Substitutions in an antibody against a SufE family protein

The target is a SufE family protein from a Calditrichota bacterium.

Target sequence: MTIEEKIEEYADTFSFLEGLDKMEYLVDLAKKAPGLPPEERNEANRVTGCASETWVSVRGTPEDVVIQGDSEALIVKGMLYMLSDTVNHHTRDEILALDEQHLLESYGLGGSITNKRMNGFASALLKIKNQLQKL

Starting antibody Fv, with each chain numbered sequentially: VH: DVQLQQSGAELVRPGASVKLSCKASGYTFTNYIFHWVKQTPVHGLEWIGAILLDTGVTAYSQKFKGKATKTADKSSSTAYMELRSLTSEDSAVYYCTIPRNGPRGLAYWGQGTLVTVSS VL: DIVMTQSPKSMSMSVGERVTLSCKASENIGNSLSWYQQKPEQSPKLLIYGASSRYTGVPDRFTGSGSATDFTLTLSSVQAEDLADYYCGQYQGRIFTFGAGTKLELK

A model of the two together, with the target as the first chain:
């Protein structure tokens, strides 16, 4: 399944949900997320510009990327899980091509997420992209 | 691709209930939205409602509220629709269908289940 | 619910003729419109989604057009195998609505 197809699968789900059901679904995704072990919730992995404590880590190769994220905010943790489910085992170049400023809109969450959460998510993706370039 | 297998034809009496099933198999999407569609010669295709498999959230056409109840079993990728208080107007072919991701057109259709209500 | 109005109700055509089917929405639905073909004793098949995009395997003679409230399905040259009922369906939001259908008969 391509990154675009996976984004569209999430967008179909969110288009069916109304109001608080979208947020509840993000919380349900957060409950599925393994998160990061405590030793990886460190300053090197911390996303700056988020109101809540948020971390991302990147591993793998340019041809097979694996990202993981965690956050003290369940909505943010859910969005990071969705991102990881979307991009994991894809190439660095495919992930670098994502538009971090508009990705939540592509998921169908534009207008449903506060500007602060949208900016925090974009900051998390930018940090992931910076880490990807060091692979 | 996804394949949809519906339960077999039903011959039932007025006032009874019937529970129809639709099982998805093949390539698994993250989450299915199962739609149910009634077909009669007089009205053609009529959308009944839909259910999101993972959460159980439903939507209904206003016409079919109170007639149809939808449930789902996530572990078996199966959607169910119960029709209650059956009358001759409920005699129809009932389809389940799911959209393809992204375009939201109803791309995958079951074979249909004939329900005949007779006294 | 959004009401979809299809016209004509039926038509008879000869092979090779050009056919235009109409579908009108009771309110602006953008391009959230799909077209379906149903042959006798078969399940419906998706022809067009997003008002104008052909689904996989649909012949080039099928063209969808329109936006907002007025939509058309055009068959550039009707073939014998095109004998079917044709439905439009809108999918803006979470409620789906079909038109009443157009029956295409060959002469």

Everything said here about binding is inferred from computed structures, and nothing has been measured.

The first design changes F to D at heavy position 29 and R to S at light position 94. Predicted binding is greatly reduced. In the parent sequence, heavy F29 in CDR-H1 lies against target M1 and E9, while light R94 in CDR-L3 rests on target F16 and forms a salt bridge with target E18. The variant cannot be placed reliably, but aspartate probably repels target E9, and serine cannot keep the salt bridge.

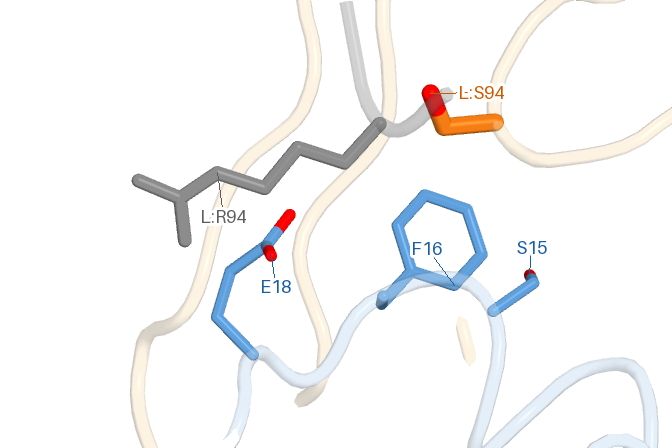
R to S at light position 94, with the old side chain gray, the new one orange, and target S15, F16 and E18 blue. Each close-up shows one of several predicted models, with close polar atoms joined by dashes; some don't hold up in repeat predictions, and the text doesn't count them.

Starting again from the original, the next design changes Y to P at heavy position 27, F to Y at 29 and R to Y at 100. It comes out behind in the prediction. Heavy Y27 only grazes target M1 in the parent, and heavy R100 brushes target E5 and D12. With no dependable pose, the cause is uncertain: proline may distort CDR-H1, or the acidic surface may favor the lost arginine.

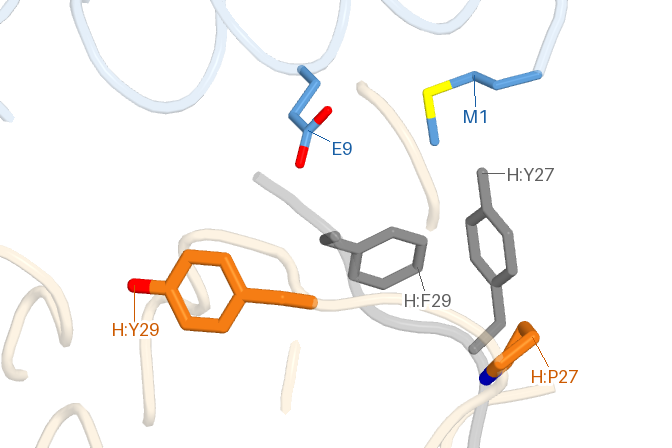
F to Y at heavy position 29 and Y to P at 27, laid onto the parent's pose beside target M1 and E9.

Pairing F to Y at heavy position 29 with T to N at heavy position 55 is predicted to boost binding. Heavy Y29 keeps a ring against target E9, and heavy N55 in CDR-H2 lightly touches target L17 and D28 as well as Y25. Nearby, heavy N31 and D54 gain hydrogen bonds to target Y25, so the benefit may come from better seating of both loops. This design becomes the parent sequence.

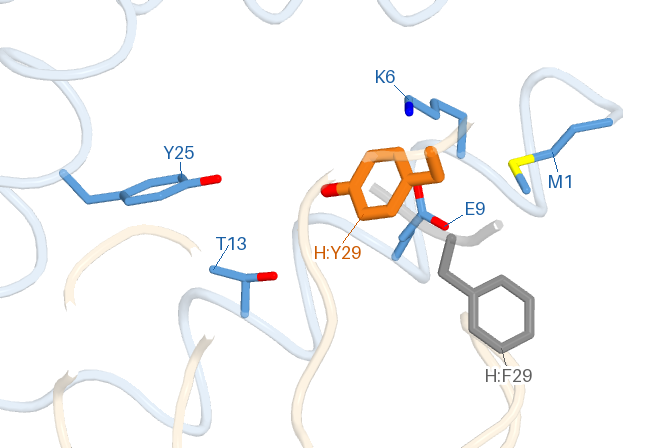
F to Y at heavy position 29, with target M1, K6, E9, T13 and Y25.

With L to A at heavy position 52, N to Y at heavy position 101 and R to V at light position 94, predicted affinity decreases sharply. In the parent, heavy L52 nestles against target T13, F16 and L17, heavy N101 hydrogen bonds to target E9, and light R94 holds target E18 and the backbone of F16. No trustworthy pose emerges. Alanine plausibly leaves a hydrophobic gap, tyrosine may crowd its site, and valine cannot replace the arginine's polar bonds.

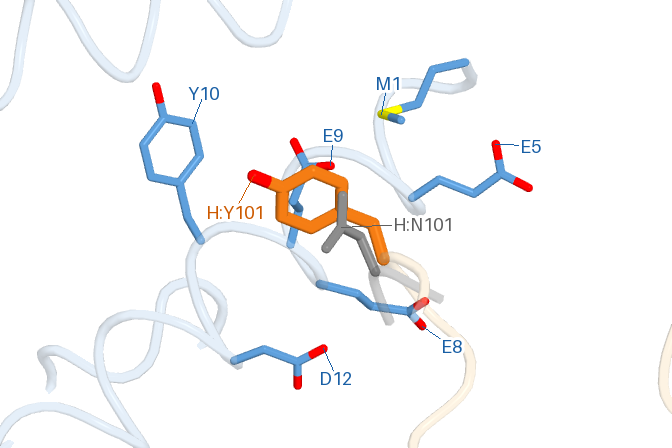
N to Y at heavy position 101, laid onto the parent's pose with target M1, E5, E8, E9, Y10 and D12.

Another design changes L to I at heavy position 52 and R to Y at heavy position 104, and its predicted affinity is lower. Heavy I52 still meets target F16 and L17 but loses T13, perhaps because isoleucine branches closer to the backbone. In CDR-H3, heavy Y104 gives up the arginine's salt bridge with target D12 and hydrogen bond to target S15. Gains elsewhere, including a hydrogen bond from heavy T30 to target E9, apparently do not compensate.

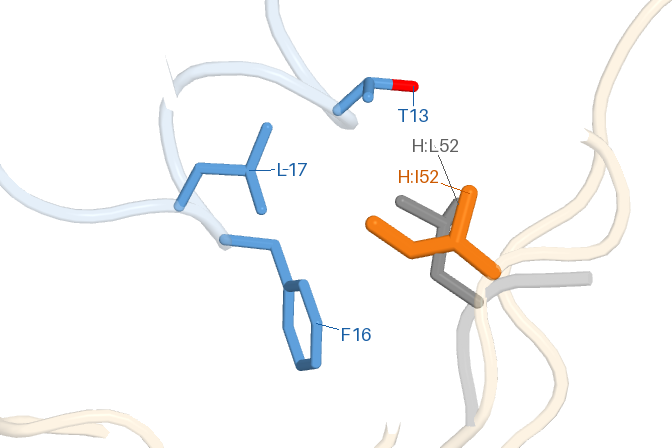
L to I at heavy position 52, with target T13, F16 and L17.

Next come G to A at heavy position 105, S to N at light position 53 and F to V at light position 96. Predicted binding is improved. None of these positions touches the target consistently before or after, so contacts do not explain the gain. An effect on loop shape or on packing between the chains is possible. All three substitutions join the parent sequence.

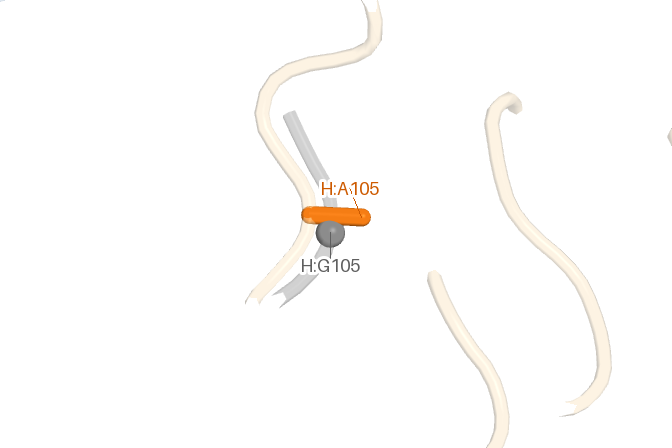
G to A at heavy position 105, with the old binder laid onto the new pose and no target residue near enough to draw.

Changing N to T at heavy position 55, N to Q at 101 and G to S at 102 is predicted to diminish binding greatly. In the parent, heavy N55 skims target Y25 and D28, heavy N101 lies against target E8 and E9, and heavy G102 just reaches target E8 and D12. The new pose is too uncertain to read, though CDR-H3 may lack room for the combined bulk.

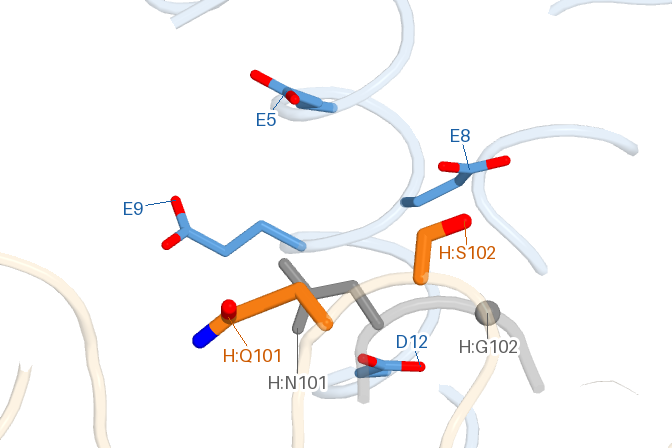
N to Q at heavy position 101 and G to S at 102, with target E5, E8, E9 and D12.

A design with T to S at heavy position 28, I to L at 33 and L to I at 52 comes out far behind in the prediction. Heavy T28 hardly reaches target M1 in the parent, but heavy I33 and L52 both press on target F16. The variant has no reliable placement. A reasonable inference is that the fit around this ring depends on shape as well as hydrophobicity.

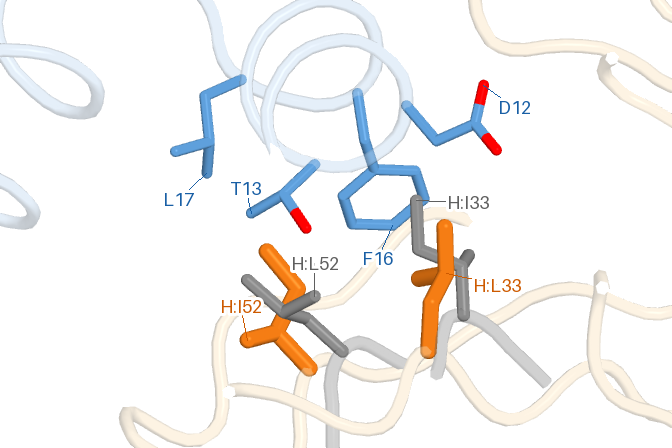
L to I at heavy position 52 and I to L at 33, with target D12, T13, F16 and L17.

After A to L at heavy position 59 and R to L at heavy position 104, predicted binding is reduced. Heavy L59 contacts target F16, as the alanine does. Heavy L104 loses the arginine's contact with target D12 and S15, which is faint in this parent, and heavy N101 no longer rests on target E9. Removing a positive charge near acidic residues may be the cost, although the larger residue at heavy position 59 could contribute.

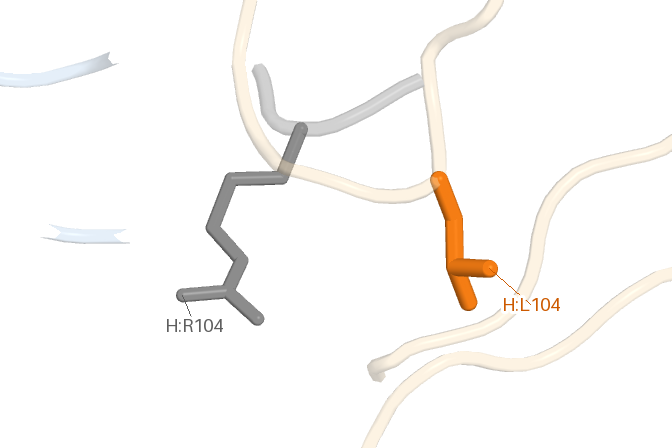
R to L at heavy position 104, with the old binder laid onto the new pose and no target residue within drawing range.

The following design combines N to T at heavy position 55 with A to N at heavy position 107. Predicted binding is essentially unchanged. Heavy T55 only brushes target D28, and heavy position 107 has no lasting contact either way. Heavy D54 loses its hold on target Y25, while heavy R100 gains a salt bridge with target E9 and light Y91 a hydrogen bond to target D12. These shifts may cancel, and the parent sequence stays.

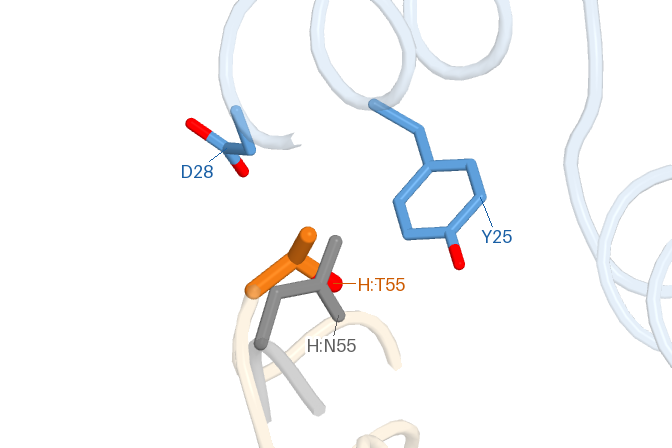
N to T at heavy position 55, with target Y25 and D28.

Substituting V to T at heavy position 57 and N to Q at heavy position 101 leaves predicted affinity about level, and neither is kept. Heavy T57 contacts target F16 in addition to L17, while heavy Q101 retains target E9 but not E8. Since heavy T55 and Q101 are tolerated in separate designs, their earlier loss alongside heavy S102 points toward the serine or the combination.

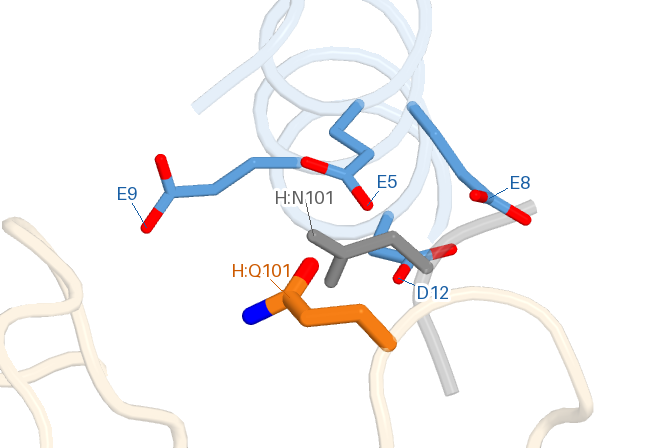
N to Q at heavy position 101, with target E5, E8, E9 and D12.

With V to A at heavy position 57 and P to E at heavy position 103, predicted affinity increases greatly. Heavy V57 sits against target L17, whereas A57 only skims target F16 and L17. Neither residue at heavy position 103 makes a steady contact. The contacts therefore offer no clear explanation, though replacing proline might let CDR-H3 settle differently. Both substitutions pass into the parent sequence.

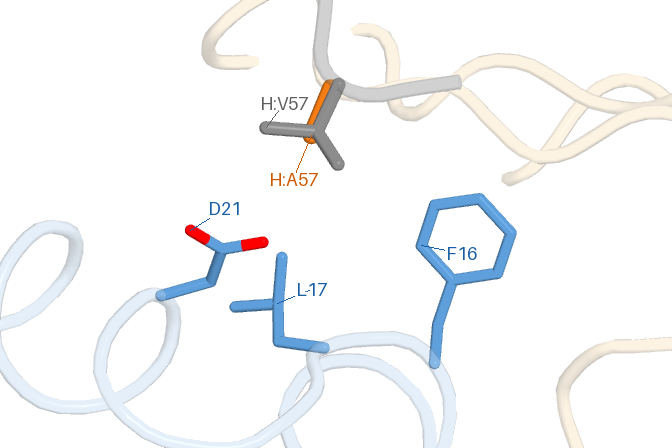
V to A at heavy position 57, with target F16, L17 and D21.

The next design changes L to I at heavy position 52, Q to E at light position 92 and G to E at light position 93. Predicted affinity is much lower. In the parent, both light residues graze target S15, and heavy L52 covers target T13, F16 and L17. No convincing pose is found. The glutamates may be repelled by target D12 and E18, and isoleucine may again fit poorly.

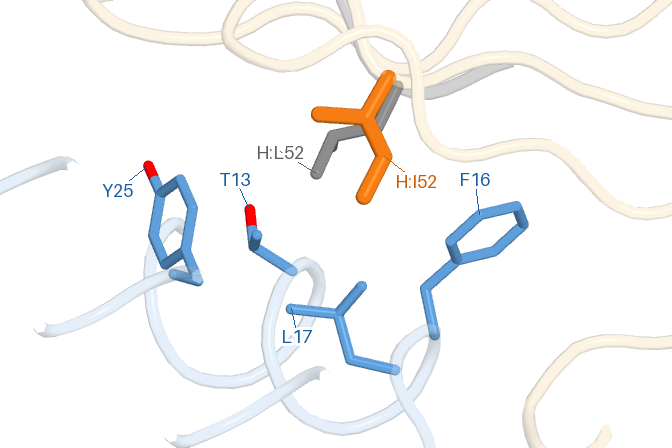
L to I at heavy position 52, with target T13, F16, L17 and Y25.

Changing G to R at heavy position 102 and R to L at heavy position 104 puts the design far behind in the prediction. In the parent, the backbone of heavy G102 hydrogen bonds to target D12, and heavy R104 engages target D12 and S15. Those bonds disappear, and heavy N101 shifts from target E8 and E9 toward A11. Heavy R102 forms a salt bridge with target E8, which seems a poor exchange for that network.

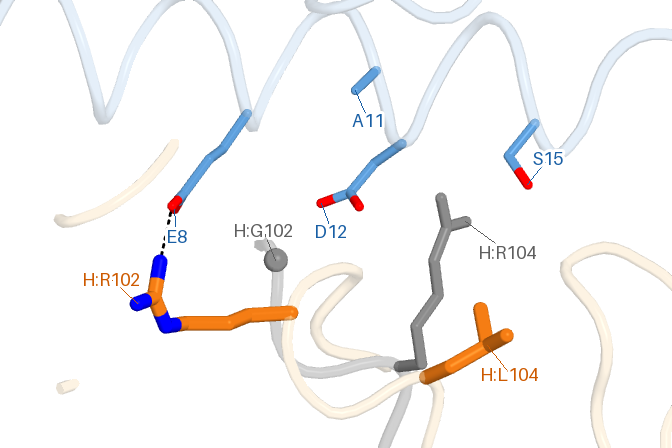
G to R at heavy position 102 and R to L at 104, with target E8, A11, D12 and S15.

The best design is the parent sequence carrying heavy Y29, N55, A57, E103 and A105 with light N53 and V96. Its predicted binding is greatly improved over the start, and its interface is modelled with confidence.

Final sequence: VH: DVQLQQSGAELVRPGASVKLSCKASGYTYTNYIFHWVKQTPVHGLEWIGAILLDNGATAYSQKFKGKATKTADKSSSTAYMELRSLTSEDSAVYYCTIPRNGERALAYWGQGTLVTVSS VL: DIVMTQSPKSMSMSVGERVTLSCKASENIGNSLSWYQQKPEQSPKLLIYGASNRYTGVPDRFTGSGSATDFTLTLSSVQAEDLADYYCGQYQGRIVTFGAGTKLELK

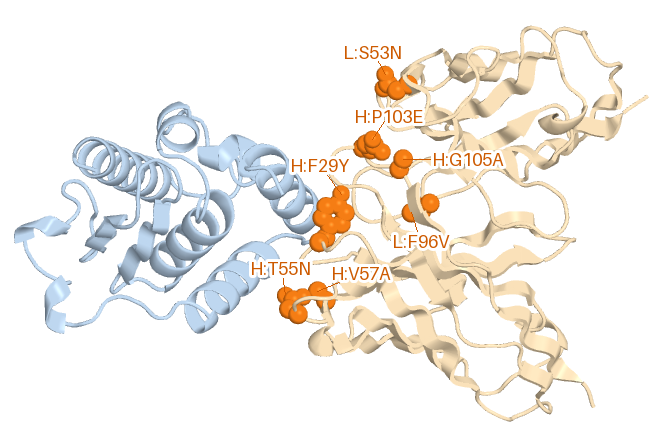
The final complex, with the target pale blue, the binder pale orange and side chains that differ from the start as orange spheres.

The predictions favor a closely fitted hydrophobic surface around target F16, built from heavy I33, A50, L52 and A59. Leucine appears preferable at heavy position 52: every design replacing it falls behind, although none changes it alone. Along the target's acidic face, they favor arginine at heavy position 104 for target D12 and at light position 94 for target E18, with an amide side chain at heavy position 101 and glycine at 102. CDR-H1 is best served by an aromatic ring at heavy position 29 against target M1 and E9, with heavy T30 and N31 supplying hydrogen bonds. The carboxylate of heavy D54 suits target Y25 and K32.

The same predictions argue against removing those arginines, adding acidic residues at heavy position 29 or light positions 92 and 93, and assuming that leucine and isoleucine are interchangeable. Because the substitutions come in groups, each preference is an inference. The designs that come out ahead preserve the chemistry of the central contacts while changing residues at the rim or out of contact with the target.